# Designing an antibody Fv against an FHA domain-containing protein

An arginine in a surface loop marks this site on an FHA domain-containing protein from the nematode family Onchocercidae. Its long side chain offers a binder both a positive charge and a hydrocarbon stem to lie against. Here the binder is an antibody Fv. All structures and binding outcomes below come from computational prediction, not from measurement.

Target sequence: MPVLAVLKGNDMDAYPVQQMNTAIGIDSSCDLNLRKIAPLCRAIAGRHAMLLFNKVTRRFELVLKHGNCFRVDGITYKNSDDSVKNILLCTCTGSSSVNYRHEIAYLHHGSIIDIGCARLIFASFF

Starting design: VH: QVQLVQSGAEVKKPGASVKVSCKASGYTFTDSIMHWVRQAPGQGLEWIGEFYVQSDAANYNEKFKSKATMTVDTSTNTAYMELSSLRSEDTAVYYCASENDYDKNIGMEYWGQGTLVTVSS VL: DIQMTQSPSSLSASVGDRVTITCSASSSKVIFYWYQQKPGKAPKLLIYDASKLQSGVPSRFSGSGSGTDYTFTISSLQPEDIATYYCQQLLNGVFTFGQGTKVEIK

Computed backbone of the complex, before any changes:
């Protein structure tokens, strides 16, 4: 299977994306487990997000699953209903950001992804 | 039937160390965050720190960073807290408490029975 | 100073009374919890995330609040509710307990 993209965080080996769907979180069942780069983070859900390759658009999408939010290139993406989980479960620093995106982010080469305390750089080979 | 069973009461002199154990059963130990909390006689509760078992990493209350050392032994499902350089104000009941690491921020759901540590000359 | 405060420190009420305990969080950006501790026993989690009842906790216990102001209520006090009640906040990875409220029956 060719490498379609790479995810790289600080203090981790580059993760080669060789599949259409990549589960991201702190559960041991995730394809990319963030525990090593964010071992004390309370803002990452077990199965936090999914990285998808959309065959129709031929674009990578980042989609929330059980996570409260993630950030892509400084833009915060949330579930449509955030009444239960507050912003403190979204970022480790509580840094403010411009709110207001739906659960899906479209990625490009060089996209910076923040999931809790973890920061990842997305690299596409298209 | 989750259980946290702690080691027995200890009497120590000032300057000594003590190691309290907390044996977990009835749940998957590596799925937990183990907290330690103390309560001096007639006083309130004071959080010492937490240990993320699967991450093998501790987060301490700043007040206790130089006093307490938290460790785990996953082969025996046992958490430990060692207190060093004991002083009389360290006399307290010490509790372990577990939190689910995957169902985040639900709080300290299960508690041990407590271990009385008495520091006196 | 940004200090967590719990009030009252103690109260007496009759069986069937509505009991209210308040806590001020040290910041508006906290996750909030309530615990019960009966004499000689370990604390017991009653409420997490300010208002969510832990499994097995009687429905007479409730919590509410947001920002810095949090309230714990026993809708109809029972004899077995004699205990000390503690609020707790989680802020930037640090847990802090309130000083407690001792609840007694008149």
């Amino acid at each position: 299977m060719p490498v379609l993209a790479v995810l790289k965080g600080n203090d981790m080996d580059a993760y080669p994306v060789q599949q259409m769907n990549t589960a991201i979180g702190i559960d041991s069942s995730c394809d990319l487990n963030l525990r090593k780069i964010a071992p004390l983070c309370r803002a990452i859900a077990g199965r936090h997000a999914m990285l998808l390759f959309n065959k129709v658009t031929r674009r990578f999408e980042l989609v929330l699953k059980h996570g409260n939010c993630f950030r892509v290139d400084g833009i915060t993406y949330k579930n449509s209903d955030d009444s239960v989980k507050n912003i403190l479960l979204c970022t480790c620093t509580g840094s403010s950001s411009v709110n207001y995106r739906h659960e899906i982010a479209y990625l490009h080469h060089g996209s910076i992804i923040d999931i809790g305390c973890a920061r990842l750089i997305f690299a596409s080979f298209f | 039937q989750v259980q946290l069973v702690q080691s027995g009461a200890e009497v120590k002199k000032p300057g000594a160390s003590v190691k309290v154990s907390c044996k977990a059963s009835g749940y998957t130990f590596t799925d937990s965050i183990m907290h330690w909390v103390r309560q001096a006689p007639g006083q309130g509760l004071e959080w010492i720190g937490e240990f993320y078992v699967q991450s093998d990493a501790a987060n301490y209350n700043e007040k206790f960073k130089s006093k307490a050392t938290m460790t785990v032994d996953t082969s025996t499902n046992t958490a430990y807290m060692e207190l060093s350089s004991l002083r009389s104000e360290d006399t307290a009941v010490y509790y372990c408490a577990s939190e689910n690491d995957y169902d985040k921020n639900i709080g300290m759901e299960y508690w041990g029975q407590g271990t009385l540590v008495t520091v006196s000359s | 100073d940004i200090q967590m405060t719990q009030s009252p420190s103690s109260l007496s009420a009759s069986v069937g009374d509505r009991v209210t305990i308040t806590c001020s969080a040290s910041s508006s950006k906290v996750i909030f919890y309530w615990y019960q501790q009966k004499p000689g026993k370990a604390p017991k989690l009653l409420i997490y995330d300010a208002s969510k009842l832990q499994s097995g906790v009687p429905s007479r216990f409730s919590g509410s609040g947001s920002g810095t102001d949090y309230t714990f209520t026993i809708s109809s006090l029972q004899p077995e509710d004699i205990a000390t009640y503690y609020c707790q906040q989680l802020l930037n990875g640090v847990f802090t307990f309130g000083q407690g409220t001792k609840v007694e029956i008149k």

Binder residues are labelled HC (heavy chain) or LC (light chain) and numbered sequentially along each chain, not by an antibody numbering scheme. Residues without a chain label belong to the target.

In the starting model, the arginine, R42, forms salt bridges with HC E50 and HC E99 and hydrogen bonds with HC Y52 and HC N105. CDR-H2 covers the neighboring P39 and L40, while HC D101 pairs with the helical residue R35. Each variant is built on and compared with the baseline, the best design up to that point.

1. Our calculations indicate that HC A57G with LC F95L strongly disfavors complex formation. In the baseline, HC A57 in CDR-H2 rests against L40, and the ring of LC F95 in CDR-L3 lies against R42. Glycine and leucine only graze these partners. Lost nonpolar packing is a likely cause, though the cost cannot be divided between the mutations. The baseline stands.

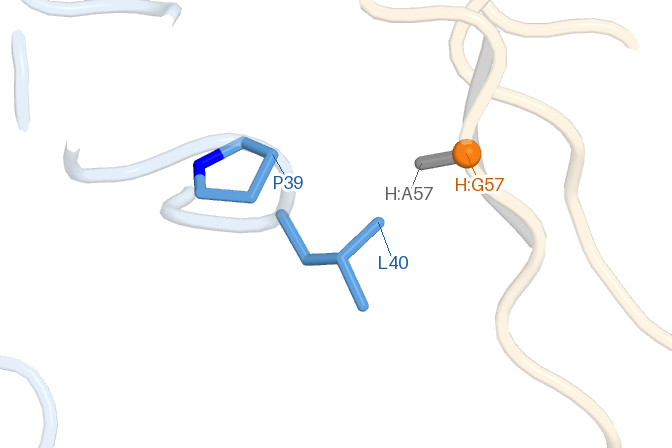
HC A57G beside P39 and L40, with the old side chain in gray, the new one in orange and target residues in blue. Here and below, any dashes link polar atoms that lie close in one sampled model; the text goes by what most predictions agree on, which may be fewer bonds.

2. Here is what HC Y52P with HC K104Y does in the model: it leaves affinity about the same. Proline at HC 52 still touches L40 but gives up the tyrosine's hydrogen bonds to R42 and the L40 backbone. In CDR-H3, HC Y104 trades the lysine's contact with R42 for packing along A43, I44, A45 and N68, and hydrogen bonds to N68. HC N105 also bonds to the R42 backbone, and LC D49 pairs with K85. Gains and losses may cancel. Neither mutation is kept.

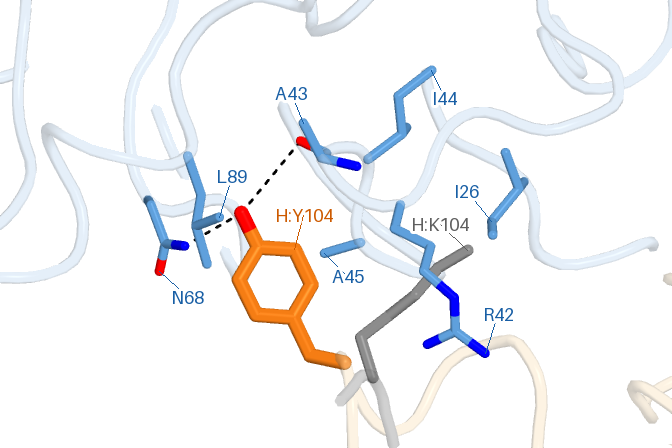
HC K104Y with R42, A43, I44, A45 and N68.

3. In terms of predicted binding, HC S55L with HC Y102Q is a long step backward. HC S55 in CDR-H2 had packed against P39 and hydrogen bonded to its backbone, while HC Y102 in CDR-H3 lay against D27. Leucine has no hydroxyl to offer, but the variant cannot be placed reliably on the target, so its contacts supply no explanation. Both mutations are discarded.

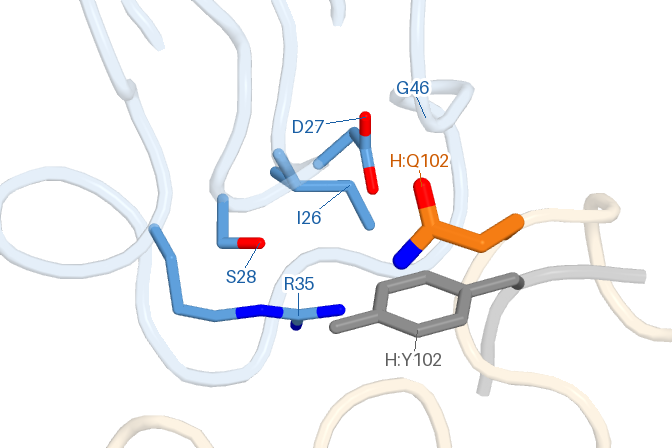
HC Y102Q near I26, D27, S28, R35 and G46.

4. For the HC E99V variant, the computed verdict is an impaired binder. The CDR-H3 glutamate forms a salt bridge with R42, whereas valine makes no lasting contact with the target. The hydrogen bond from HC N105 to R42 also disappears, and new packing of HC Y52 against R35 does not compensate. This single mutation suggests that the acid both balances the arginine's charge and helps organize its other partners. Glutamate stays.

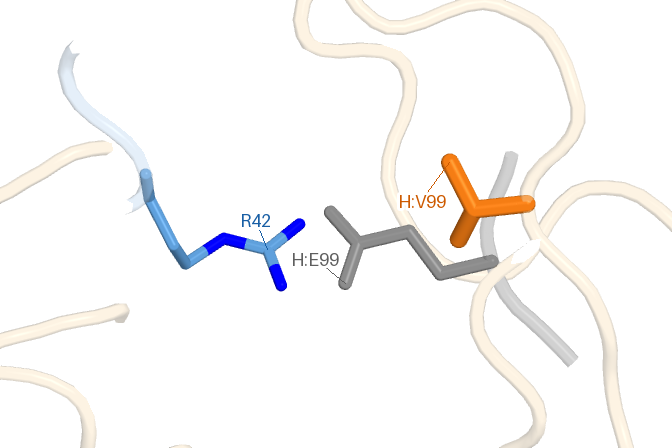
HC E99V beside R42.

5. Carrying HC K104Y and LC G93Q, the binder is predicted to interact more strongly than the baseline does. The tyrosine again leaves the lysine's place against R42 to cover A43, I44, A45 and N68, a largely nonpolar stretch that should suit a ring. In CDR-L3, where glycine made no stable contact, LC Q93 reaches the L40 backbone with a hydrogen bond. HC Y52 also gains packing against R35. Either mutation could account for the gain, and both enter the new baseline.

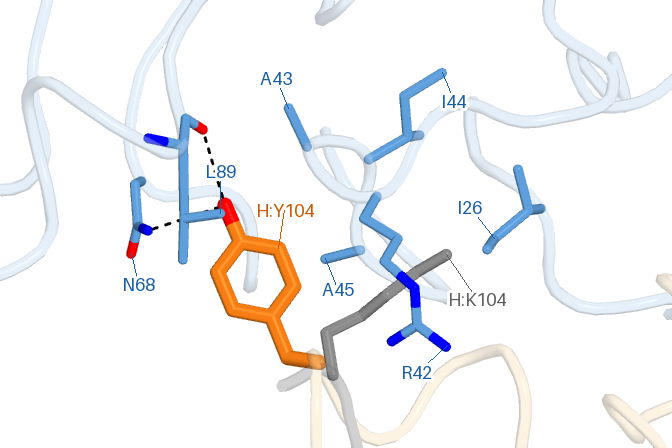
HC K104Y with I26, R42, A43, I44, A45, N68 and L89.

6. With HC Y52R, the modelled affinity falls sharply. The tyrosine packs against R35 and L40 and hydrogen bonds to R42. Arginine instead bonds to the backbone of P39 and C41, bringing a positive charge close to R35. The binder shifts: HC Q54 exchanges its bonds to I26 and N33 for one to R35, and HC Y102 leaves I26. Since uncharged proline was tolerated in variant 2, albeit with a second mutation, repulsion is a plausible cause. The baseline is retained.

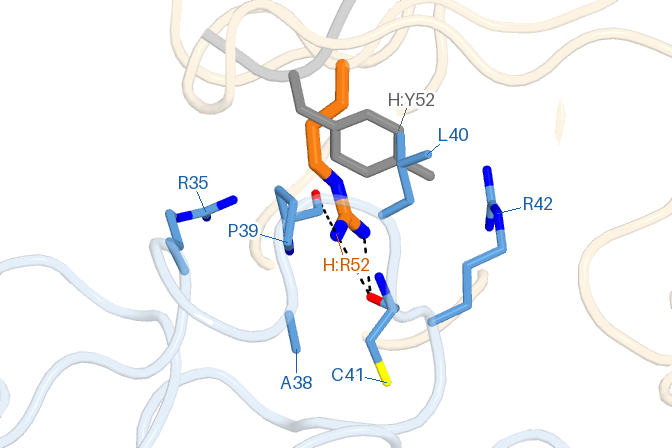
HC Y52R among R35, P39, L40, C41 and R42.

7. The calculations indicate that HC Y52G with HC Y104M greatly disfavors the complex. Glycine hardly reaches L40 and loses the tyrosine's contacts with R35 and R42, while methionine keeps only A45 of the stretch that HC Y104 covered. HC I33 and HC E50 now touch L40, but HC Q54 and HC S55 lose their bonds to the backbone of I26 and P39, respectively. Removing both rings probably leaves the interface poorly supported. Neither change is adopted.

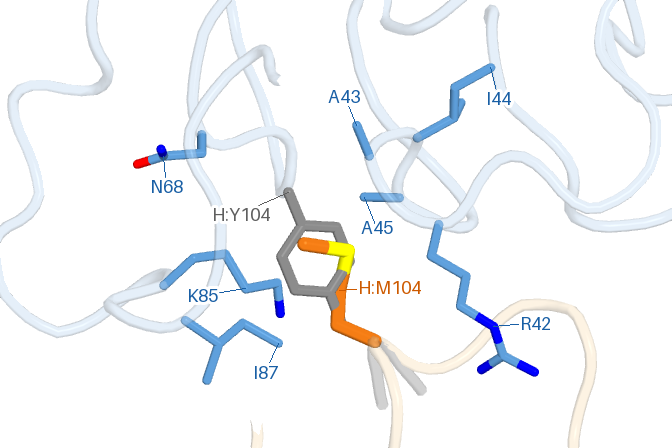
HC Y104M with R42, A43, I44, A45 and N68.

8. The predicted effect of HC S55N with HC Y102N is to lower affinity. Asparagine at HC 55 remains against R35 but loses both the packing and the backbone hydrogen bond that serine made with P39. At HC 102, asparagine keeps D27 and G46 but no longer reaches I26. The lost hold on P39 may be responsible, although the pairing leaves this open. The baseline is unchanged.

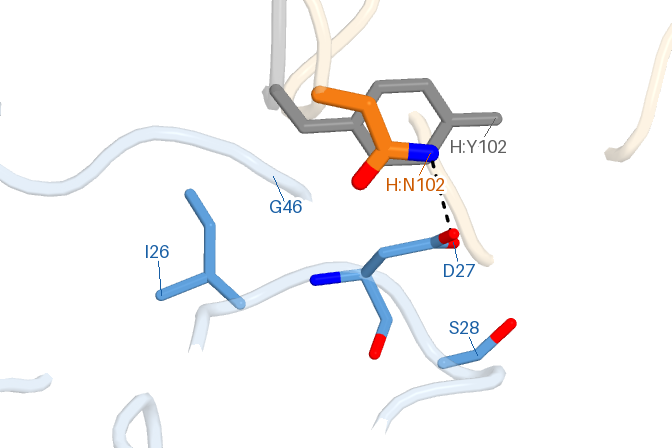
HC Y102N near I26, D27, S28 and G46.

9. For binding, HC S55D with LC L90F is computed to be a major setback. The first mutation replaces the hydroxyl bonded to P39 with a carboxylate, which cannot donate a hydrogen bond. The second enlarges a CDR-L3 residue that packed against R42. No dependable binding arrangement emerges, so contacts cannot show which change is at fault. Both are dropped.

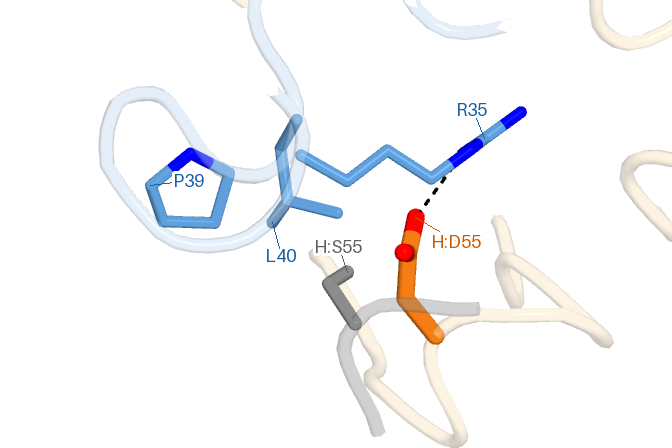
HC S55D near R35, P39 and L40.

10. The HC Y104P variant receives a predicted verdict of a roughly equivalent binder. Proline gives up the tyrosine's packing along A43, I44, A45 and N68 and merely brushes R42 and I44. HC Y102 also loses contact with I26. The contacts do not explain why this costs so little, though proline may compensate by stiffening the loop. Extensive packing here thus appears dispensable. With no gain, tyrosine remains.

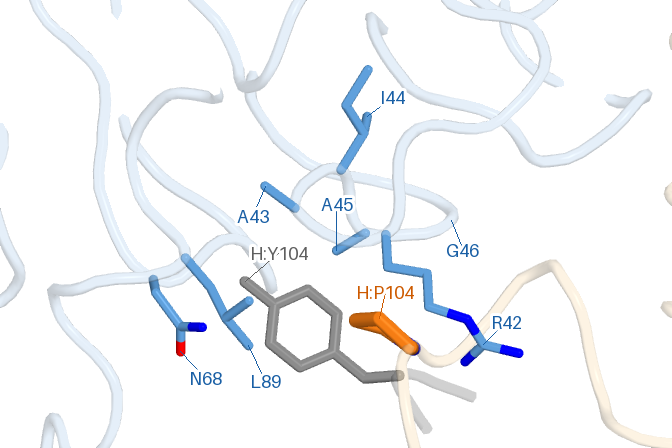
HC Y104P with R42, A43, I44, A45, G46 and N68.

11. Bearing HC Y102G, the binder forms a stronger predicted interaction than the baseline. The tyrosine had packed against I26, D27 and G46. Glycine surrenders that packing and makes a backbone-to-backbone hydrogen bond with G46. Removing the side chain probably lets CDR-H3 approach more closely or adopt a shape that larger residues resist, consistent with the absence of this bond in the asparagine variant. This mutation joins the baseline.

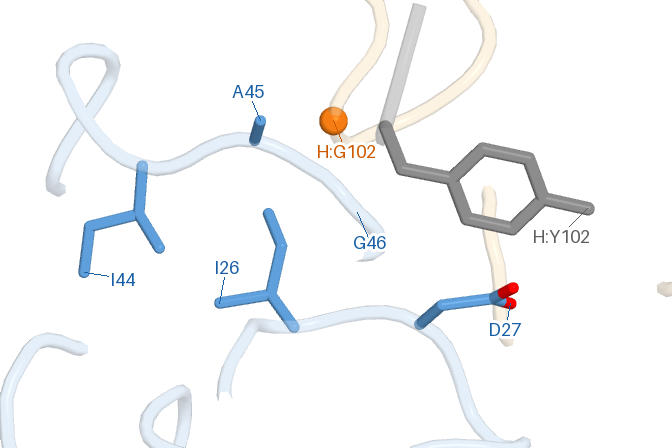
HC Y102G with I26, D27, I44, A45 and G46.

12. With HC S55D and LC I31L, expected affinity drops steeply. Aspartate forms a salt bridge with R35 but abandons the serine's packing and hydrogen bond at P39. In CDR-L1, the leucine touches L88 where isoleucine touched L89. HC D31 also loses its bond to the S28 backbone, and HC Q54 its bonds to I26 and N33. A new salt bridge evidently need not repay such disruption, whichever mutation causes it. The variant is set aside.

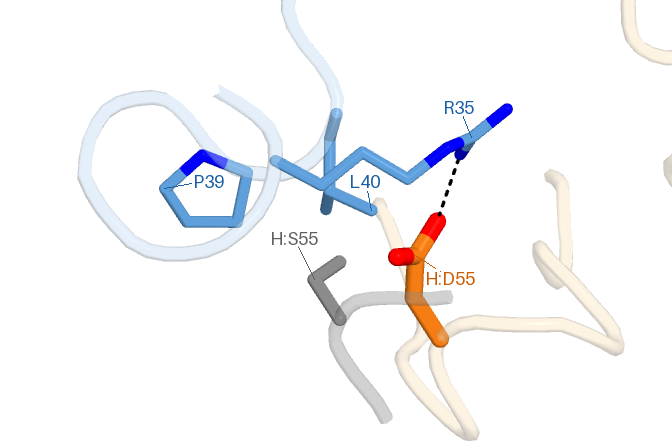
HC S55D with R35, P39 and L40.

13. Our calculations indicate that HC T28L with HC Q54G favors complex formation. Leucine in CDR-H1 lightly touches S28, where threonine had no consistent contact. Glycine in CDR-H2 gives up the glutamine's hydrogen bonds to N33 and the I26 backbone and only skims R35 and K36. Meanwhile, HC D31 gains packing against S28, and HC Y52 against R42. The smaller residue may let its neighbors settle more snugly, but neither mutation is tested alone. Both are carried forward.

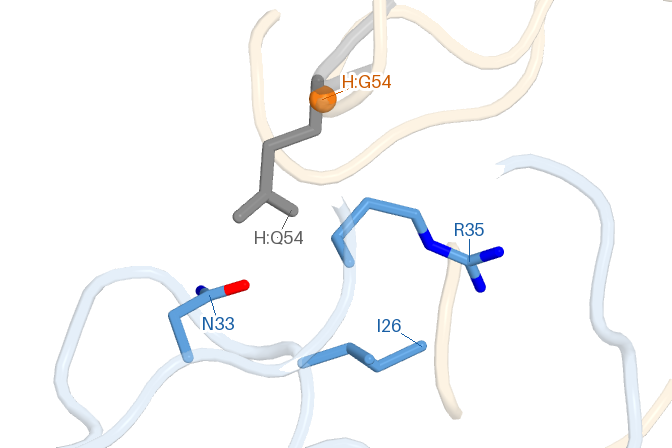
HC Q54G near I26, N33 and R35.

14. In the model, HC D31N with HC I33H lowers affinity markedly. Both lie in CDR-H1. HC D31 packs against D27 and S28 and hydrogen bonds to the side chain and backbone of S28, despite the like charge of D27. Asparagine removes that repulsion and bonds to D27, but loses S28. Histidine bonds to R42, which isoleucine scarcely touched. However, HC Y52 and HC S55 lose their packing against R35, and HC Y104 leaves G67. The new bonds seem to come at the expense of the wider fit, and the baseline holds.

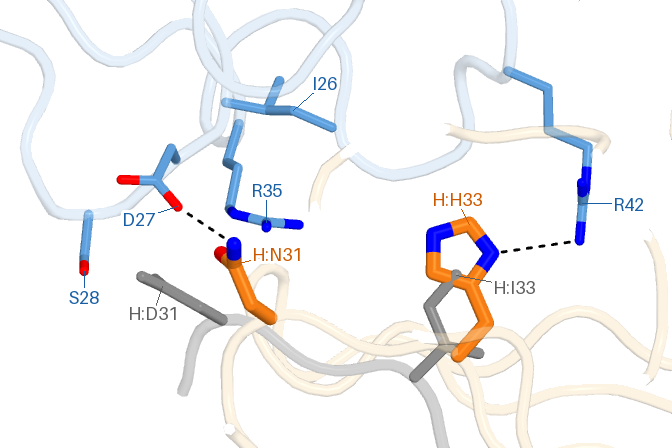
HC D31N and HC I33H with I26, D27, S28, R35 and R42.

15. In terms of modelled binding, HC D31E with HC Y52F is a step backward. Glutamate preserves the hydrogen bonds to S28 and remains near the charge of D27, but no longer packs against S28. Phenylalanine stays against L40 and R42 but loses R35 and, lacking a hydroxyl, the bonds to R42 and the L40 backbone. The hydroxyl may matter, though variant 2 did without it and the longer acid could also be responsible. Neither mutation is retained.

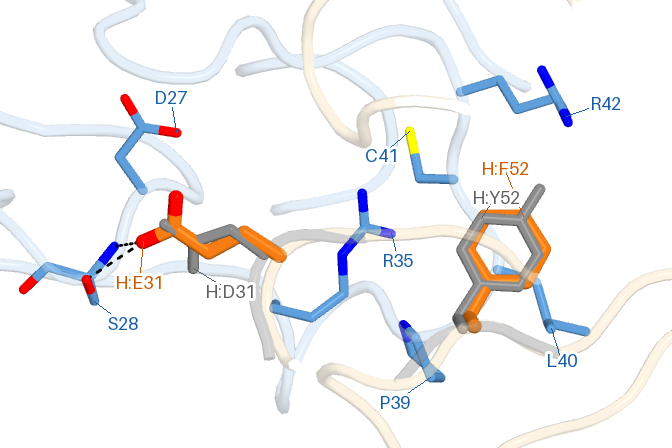
HC Y52F and HC D31E with D27, S28, R35, P39, L40 and R42.

The best design overall is variant 13, which differs from the start by HC T28L, HC Q54G, HC K104Y, HC Y102G and LC G93Q. It is predicted to bind far better than the starting Fv, with a confidently modelled interface.

Final design: VH: QVQLVQSGAEVKKPGASVKVSCKASGYLFTDSIMHWVRQAPGQGLEWIGEFYVGSDAANYNEKFKSKATMTVDTSTNTAYMELSSLRSEDTAVYYCASENDGDYNIGMEYWGQGTLVTVSS VL: DIQMTQSPSSLSASVGDRVTITCSASSSKVIFYWYQQKPGKAPKLLIYDASKLQSGVPSRFSGSGSGTDYTFTISSLQPEDIATYYCQQLLNQVFTFGQGTKVEIK

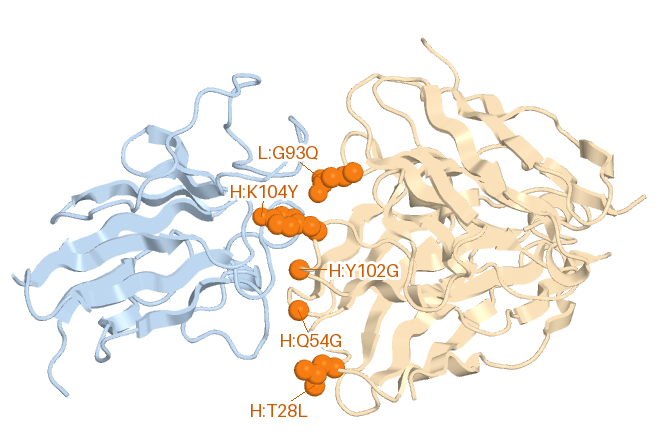
The final complex, with the target in pale blue, the binder in pale orange and side chains that differ from the start as orange spheres.

For this target, the predictions favor a binder that encloses R42: acids at HC 50 and HC 99, hydrogen bonding from HC Y52 and HC N105, and an aromatic ring at LC 95. Of these, the acid at HC 99 has the most direct support. Around P39 and L40, they favor tyrosine at HC 52, alanine at HC 57, and serine at HC 55 and glutamine at LC 93 to bond with the target backbone. Aspartates at HC 101 and HC 31 engage R35 and S28, respectively.

The predictions also favor glycine at HC 102, where the backbone meets G46, and at HC 54 when accompanied by HC L28. HC 104 accepts tyrosine or proline. They argue against a positive charge at HC 52 and against removing the acid at HC 99. On the weaker evidence of paired mutations, they also discourage replacing HC S55 or HC D31, trimming the packing around L40 and R42, and adding a polar contact at the cost of the surrounding fit.